# Side-chain swaps in a nanobody against an SCP2 domain-containing protein

This site on an SCP2 domain-containing protein from Rugosimonospora poses a mixed chemical problem. Its strands expose isoleucines, histidines and a tyrosine among charged residues, while the neighbouring loops are rich in carboxylates. A binder has to cover the nonpolar surface and compensate any polar groups it removes from water.

Target sequence, possibly one domain of the protein: MPDPTVELFDRLARRGHDPFLEQVRGTVRFDLATDAEILYWSVTIDRGNVRVSRDEGDADCIVHTTKARFDRVATGSANAMAMLLRAEMIVHGDVQLLVMLERLLPGPPGARGPQLALGLR

Starting nanobody (VHH): QVQLQESGGGLVQAGGSLRLSCAGSGRTSGLFRMAWFRQAPGKEREFVSSISLETGFAVYRDSVKGRFTIARDNAANAVYLQMNSLKPEDTAVYYCAAKRRNRDFAYWGQGTQVTVSS

The two are predicted to dock like this:
């Protein structure tokens, strides 16, 4: 079965340079809990360039949630900001980095509003 | 080098509580997560709970959620496992473990026996 979280981070890694992120610098680390371990993804943004790694190093923004909850974000079945408001996702550090990154996450199935108009996926 | 010492195990009746402690000594700066594992006779060691020393983010195996609480005390280089509503299936040797970033759990205590009688 395809892993939607892996597919999301692979898609982010392939974006390369993003002009709307030219003024953004920082690292967001996603700590995704399973029943037996924590999975880590780090997304580093530097002057529009987006890189993804499995490094457990320091980050400007650290996101804690479960793998199962994040799978729903990765498929567009749930919204990351709504999950934050419901305390299904806990954020440490510079939340503005997550807000900027959230615009690159998939929208709900069938929703094609401002993200399509701006060329964001 | 990090040394880990567990304490607080013992015999308790079903429904009871125990509090396990794990004290770390040696080169404890730079530890990333600490965890509790357990092993019953004839079974593989299994994850119970872990906590980030960086953020306090705690993770639990499903069968102990709501009954067990992990806590950290960074100043004392210690972690604790409060175990409530204990069941006979919780009987095991409980091990404290610690890891550094980007490494597997490499530091292990000697274990403390928890026995829950029916």
């Amino acid at each position: 079965m395809p892993d939607p979280t892996v597919e999301l981070f692979d898609r982010l890694a392939r974006r390369g340079h993003d002009p709307f992120l030219e003024q953004v610098r920082g690292t967001v680390r996603f700590d995704l809990a399973t029943d037996a371990e924590i999975l880590y993804w780090s997304v580093t943004i530097d002057r529009g360039n987006v890189r993804v790694s499995r490094d457990e190093g320091d980050a400007d923004c650290i996101v804690h949630t479960t793998k199962a909850r994040f799978d729903r974000v990765a498929t567009g079945s749930a919204n990351a900001m709504a999950m934050l408001l419901r305390a299904e996702m806990i954020v440490h550090g510079d939340v503005q980095l997550l807000v900027m990154l959230e615009r690159l996450l998939p929208g709900p199935p069938g929703a094609r509003g401002p993200q399509l108009a701006l060329g964001l996926r | 080098q990090v040394q880990l010492q567990e304490s607080g195990g013992g015999l308790v009746q079903a429904g009871g509580s125990l509090r396990l402690s794990c004290a770390g000594s040696g080169r404890t700066s730079g530890l990333f997560r600490m965890a509790w594992f357990r092993q019953a006779p004839g079974k593989e060691r299994e994850f119970v709970s872990s906590i980030s020393l960086e953020t306090g983010f705690a993770v639990y195996r499903d069968s102990v959620k709501g009954r067990f609480t992990i806590a950290r005390d960074n100043a004392a280089n210690a972690v604790y496992l409060q175990m409530n509503s204990l069941k006979p299936e919780d009987t095991a040797v409980y091990y404290c473990a610690a890891k550094r970033r980007n490494r597997d759990f490499a530091y292990w205590g000697q274990g403390t026996q928890v026995t829950v009688s029916s």

All complexes here are modelled, and the binding outcomes are predictions drawn from them, not measurements. Numbering is sequential along each chain and follows no antibody scheme. Each variant is made from the incumbent, the best design so far, and compared with it. Residues belong to the binder unless identified as the target's.

## 1. F57→L

F57→L likely makes a far poorer binder than the incumbent. In CDR2, F57 rests against target strand residues D31, A33, I38 and H64. With leucine, the binder cannot be placed reliably, which suggests that a smaller, branched side chain cannot stand in for the broad ring.

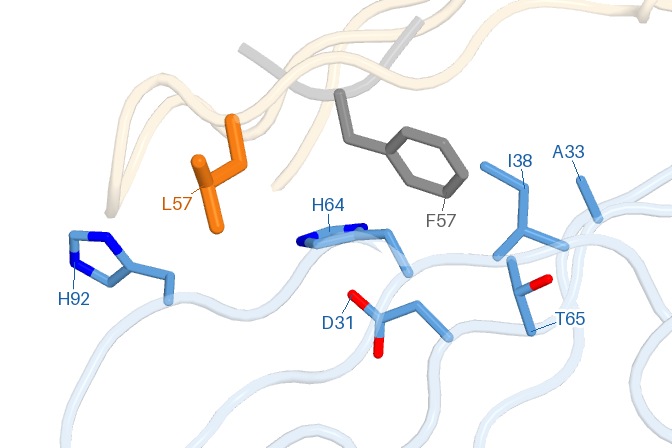
F57→L beside target D31, A33, I38 and H64, with the old side chain gray, the new one orange and target residues blue. Throughout, dashed lines are the polar contacts of just the one model drawn; the text goes by what most predictions agree on, which may be fewer bonds.

## 2. R101→L

R101→L is predicted to undermine the interaction. Although close to the target's positive R29, this CDR3 arginine forms a salt bridge with target D58, hydrogen-bonds to the backbone of target E56 and lies against target G57. Leucine keeps no consistent contact and the binder sits differently, so those polar bonds probably help set its orientation.

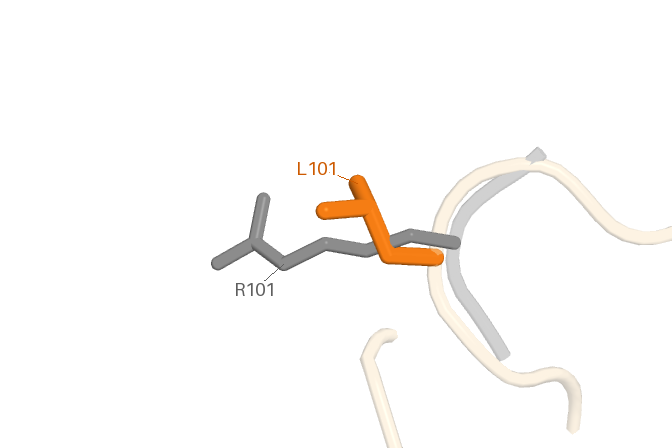
R101→L, with the old binder laid onto the new pose and no target residue near enough to draw.

## 3. N102→Y

With N102→Y, predicted binding suffers badly. N102 in CDR3 hydrogen-bonds to target D55 and fits against target E56, with hydrogen bonds involving the backbone on both sides. The variant has no dependable pose, perhaps because tyrosine is too bulky for so close a polar fit.

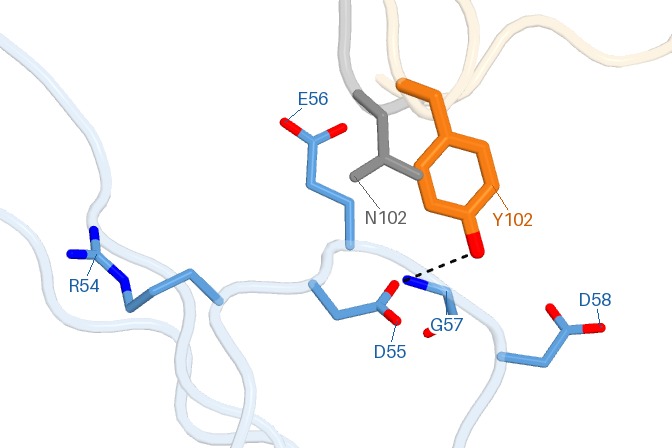
N102→Y beside the target loop from R54 to D58.

## 4. R101→V

The R101→V variant shows greatly reduced binding in the prediction, and its placement is uncertain. Like leucine, valine cannot replace arginine's bonds to target D58 and the target E56 backbone. Both results point to a need for charge and hydrogen-bond donors here.

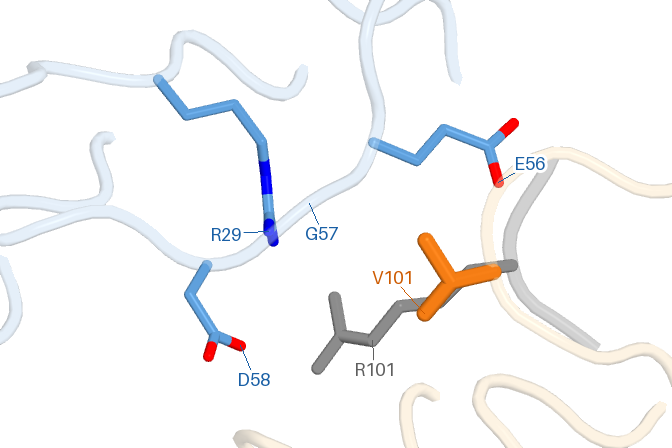
R101→V with target R29, E56, G57 and D58.

## 5. R33→N

Introduced into the incumbent, R33→N produces a gain in predicted binding. In CDR1, R33 leans on target I38, whereas N33 hydrogen-bonds to target Y40. A short, neutral amide with a polar partner plausibly suits this spot better than a long cation beside a hydrophobic residue.

The gain comes even though T55 loses its hydrogen bond to target H64 and its contact with target H92, and D62 loses a backbone hydrogen bond to target D35. N33 is carried forward.

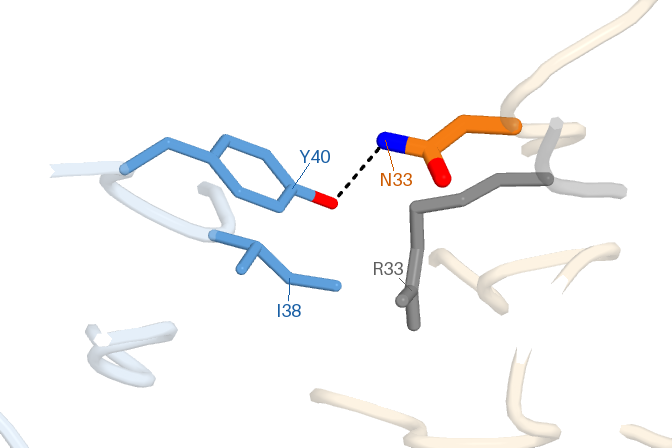
R33→N with target I38 and Y40.

## 6. F32→R + R103→S + D104→K

These swaps likely give a poorer binder than the incumbent. F32 in CDR1 lies against target Y40 and E56. R32 instead forms salt bridges with target E56 and D58, but also approaches the like-charged target R29. In CDR3, R103 only grazes target E56, S103 has no lasting contact, and position 104 has none before or after.

The pose shifts: T55 regains its hydrogen bond to target H64, while N33 loses its bond to target Y40, and F47 and F57 lose some packing. The new salt bridges apparently do not cover the costs, though no single swap can be blamed.

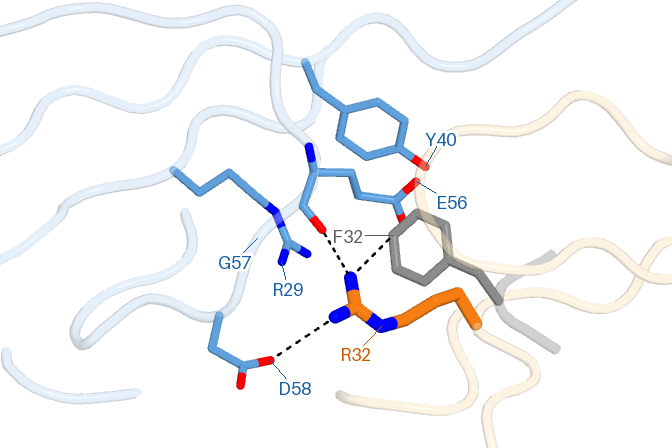
F32→R with target R29, Y40, E56 and D58.

## 7. T55→V

T55→V undermines the modelled interaction. Both side chains at this CDR2 position touch target H64, and D62 gains a contact with target D35, so the contacts do not explain the loss. Valine has threonine's shape without its hydroxyl, which hints that polarity matters beside the histidine, even though this incumbent shows no hydrogen bond there.

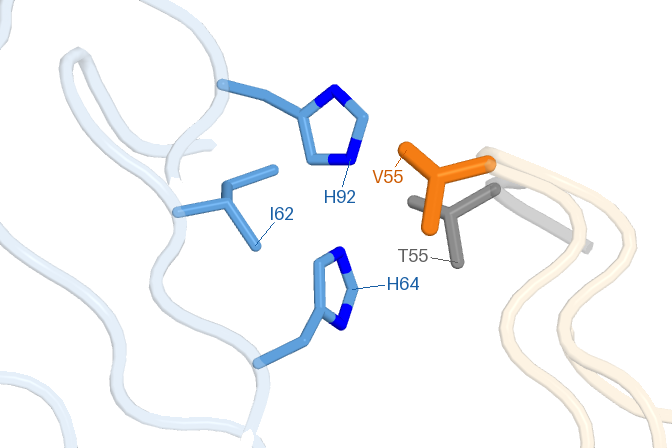
T55→V with target I62, H64 and H92.

## 8. E54→R + T55→S + V59→R

With these CDR2 swaps, expected binding suffers severely, and no reliable complex emerges. In the incumbent, E54 pairs with target R29, T55 touches target H64, and V59 sits on target A33 and I38. R54 could turn attraction into repulsion, and R59 could put charge on a nonpolar patch, but the effects of the swaps cannot be separated.

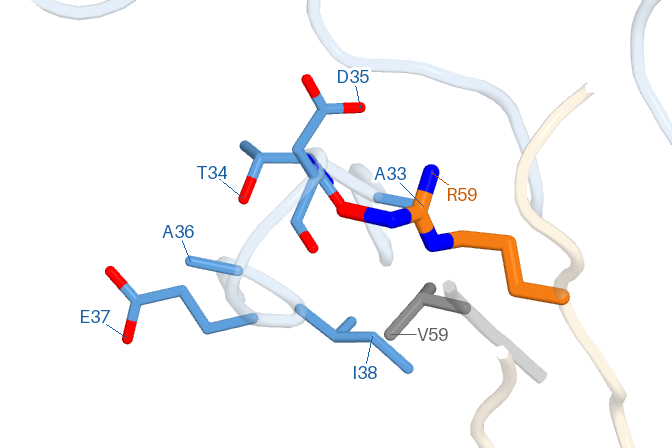
V59→R beside target residues A33 to I38.

## 9. E54→G

The E54→G variant shows reduced binding in the model. Glycine gives up the salt bridge to target R29 and offers no contact in return, while F57 comes away from target A33. The ion pair therefore seems worth having despite the nearby negative charge of target D58, although added loop flexibility may contribute to the loss.

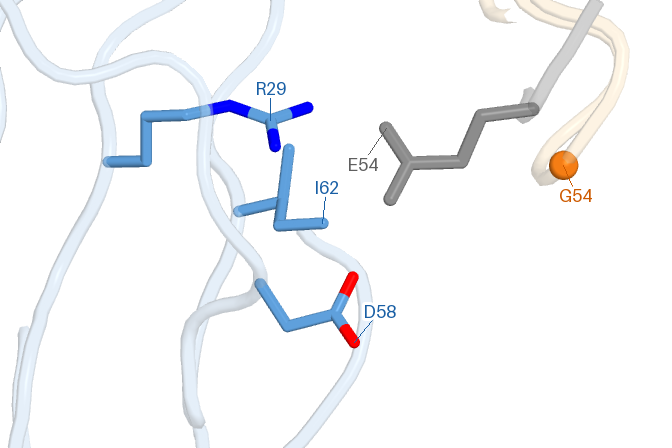
E54→G with target R29, D58 and I62.

## 10. V59→H

In the incumbent, V59→H produces a computed gain in binding. Histidine keeps valine's contact with target A33 and trades packing against target I38 for a hydrogen bond to the backbone of target T34.

Elsewhere, F32 meets target R29, and E54 and T55 meet target I62, while F47 leaves target D35 and F57 leaves target D31 and A33. The benefit may come from the new bond or from this wider resettling. H59 joins N33 in the incumbent.

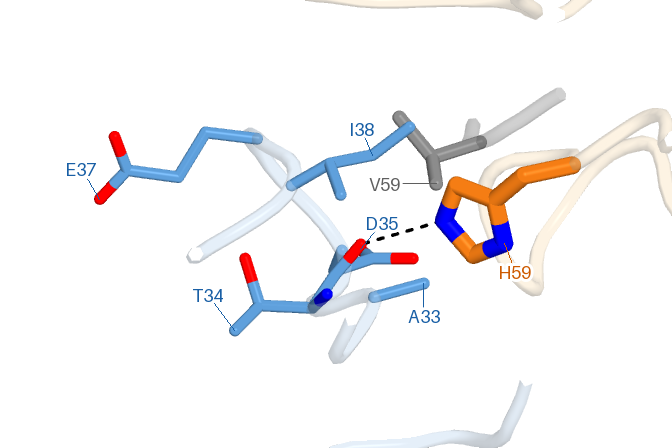
V59→H with target A33, T34, D35 and I38.

## 11. F57→Y

F57→Y likely leaves the binder on par with the incumbent. F57 now lies against target H64 and I90, and tyrosine does the same. Together with the earlier leucine result, this suggests that the aromatic ring matters and an added hydroxyl is tolerated. The incumbent stays.

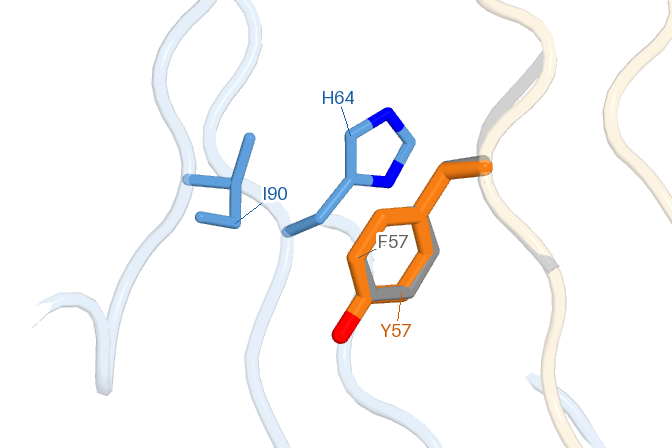
F57→Y with target H64 and I90.

## 12. F105→Y

The predicted interaction is essentially undisturbed by F105→Y. Neither ring at this CDR3 position consistently reaches the target, so the hydroxyl presumably has nothing there to engage. The swap is not kept.

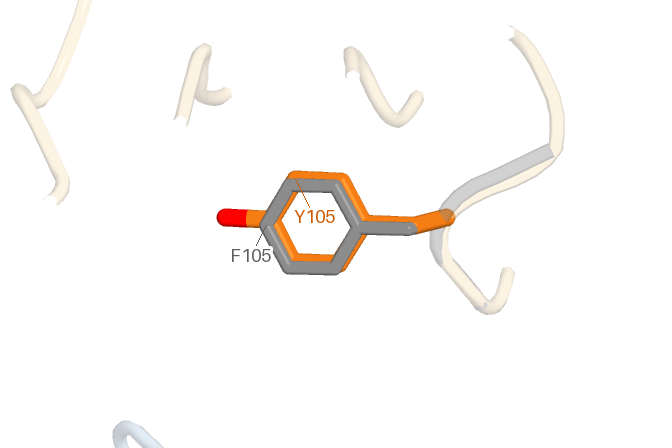
F105→Y, with no target residue close enough to draw.

## 13. R100→E

With R100→E, computed binding is about the same. Either side chain at this CDR3 position only brushes target E56, which may be why even a charge reversal has so little effect. The incumbent keeps R100.

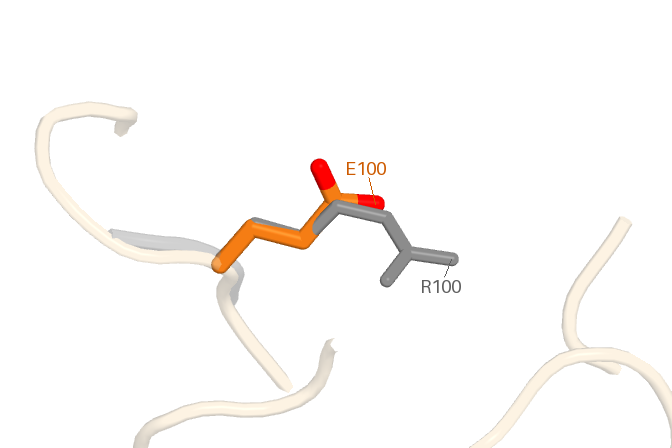
R100→E, with no target residue within drawing range.

## 14. T55→S + R101→E + N102→D

This variant shows sharply reduced predicted binding and has no trustworthy pose. In the current incumbent, T55 nestles against target I62, H64 and H92 and hydrogen-bonds to that H64, while R101 and N102 hold the target loop from D55 to D58. E101 and D102 would face this acidic loop with carboxylates of their own. Repulsion is a reasonable explanation, though losing threonine's methyl group may also count.

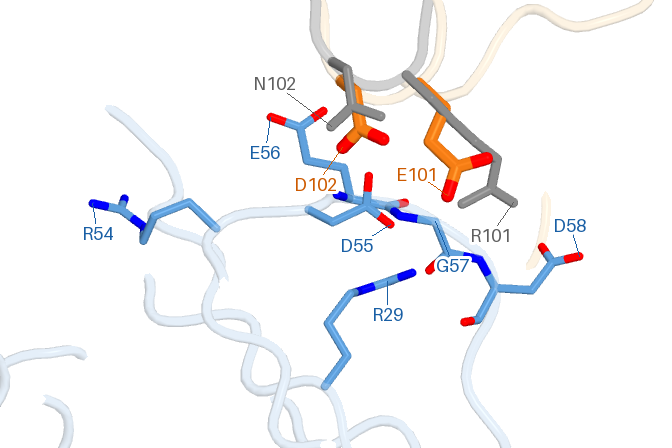
R101→E + N102→D, with the variant laid onto the earlier design's pose, near target R29, D55, E56 and D58.

## 15. S50→A + T55→A + R100→Q

Introduced together, these swaps produce a large loss in modelled binding. Before and after, position 50 in CDR2 only skims target I38, as position 100 does target E56. The clearest change is at A55, which retains target H92 but loses target I62 and H64, hydrogen bond included. F57 picks up contacts with target I62 and H92. T55→A is the leading suspect, but it is not tested alone.

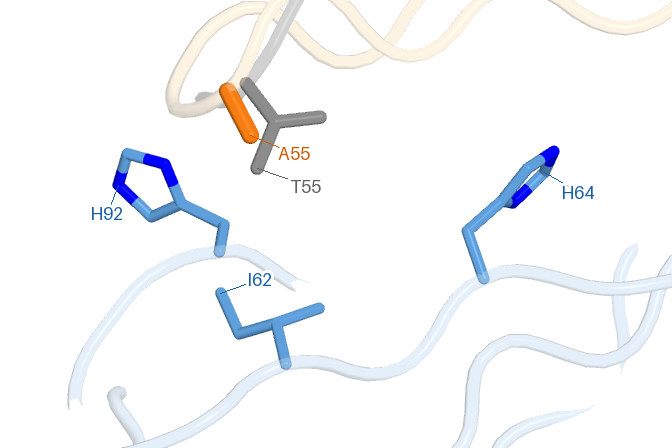
T55→A with target I62, H64 and H92.

## 16. F32→L + T55→N + R101→S

This combination is likely a far poorer binder than the incumbent, and it yields no convincing pose. It removes the ring that covers target R29, Y40 and E56, reshapes the residue beside target H64, and deletes the charge that pairs with target D58. With every CDR altered, the loss cannot be assigned to one swap.

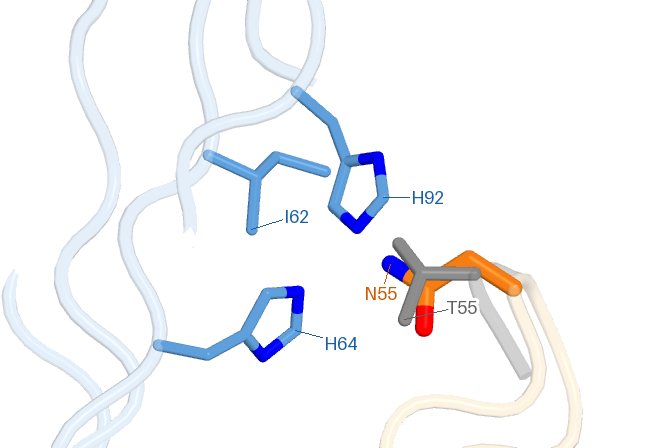
T55→N with target I62, H64 and H92.

## 17. N102→G

N102→G is expected to undermine the interaction severely. Glycine keeps the hydrogen bond from its own backbone to target E56. It loses asparagine's bonds to target D55 and the target E56 backbone, along with the packing there. Since both tyrosine and glycine fare badly, the size and bonding pattern of the amide appear to matter.

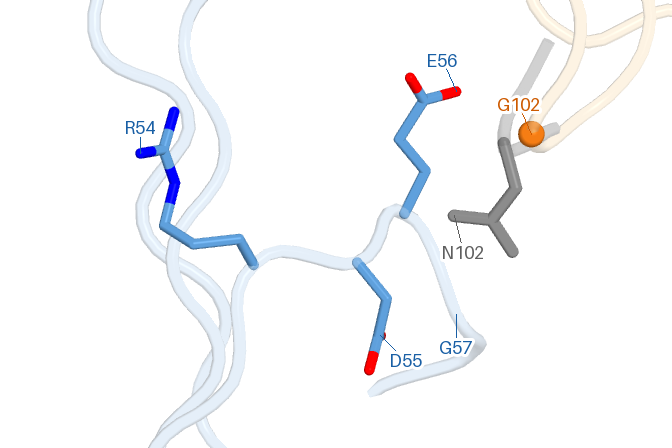
N102→G with target R54, D55, E56 and G57.

## 18. F57→Y + H59→V + R100→E

With these swaps, predicted binding improves. Y57 keeps the ring against target H64 and I90, and E100 remains marginal to target E56. V59 gives up the hydrogen bond to the target T34 backbone and again rests on target A33 and I38.

F57→Y and R100→E are each neutral alone, and H59→V reverses an earlier gain, so the effects seem to depend on one another. The contacts do not reveal how. The whole set is carried forward.

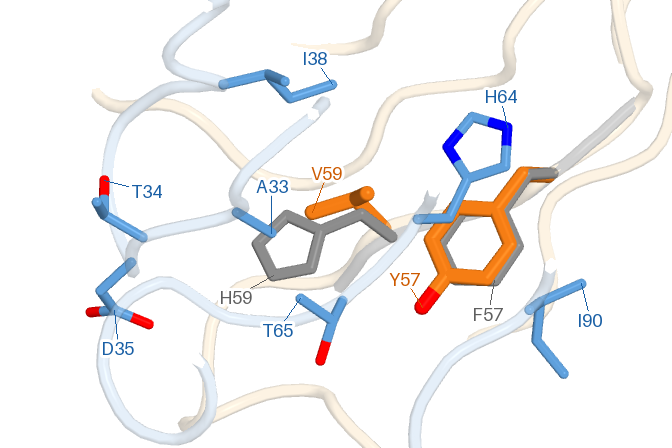
H59→V + F57→Y with target A33, T34, I38, H64 and I90.

## The resulting design

The best design overall is variant 18, which differs from the start by R33→N + F57→Y + R100→E. It is predicted to bind far better than the starting nanobody, and its interface is modelled with confidence.

Final sequence: QVQLQESGGGLVQAGGSLRLSCAGSGRTSGLFNMAWFRQAPGKEREFVSSISLETGYAVYRDSVKGRFTIARDNAANAVYLQMNSLKPEDTAVYYCAAKERNRDFAYWGQGTQVTVSS

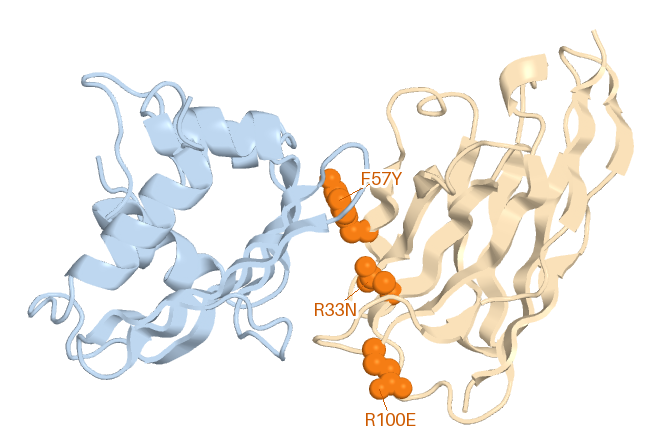
The whole final complex, with the target pale blue, the binder pale orange and side chains that differ from the start as orange spheres.

## What this target wants from a binder

At the target's acidic loop from D55 to D58, the predictions favor well-placed cations and hydrogen-bond donors, above all R101 and N102. K99 also pairs with target E56, and framework R61 with target D35 in another loop, though neither is varied. Peripheral positions 100 and 105 tolerate the single swaps tried.

Across the target's strands, the predictions favor an aromatic ring at binder position 57, threonine at 55 beside target H64, a carboxylate at 54 facing target R29, and a short amide at 33 reaching target Y40. Position 59 takes valine or histidine, depending on the accompanying residues. F32 looks worth keeping, although it is changed only in combinations.

The predictions argue against aliphatic residues at 101, tyrosine or glycine at 102, and removing the ring at 57, the hydroxyl at 55 or the acidic side chain at 54. Less directly, the combined swaps warn against carboxylates at 101 and 102 and against adding arginines merely because the target surface is acidic.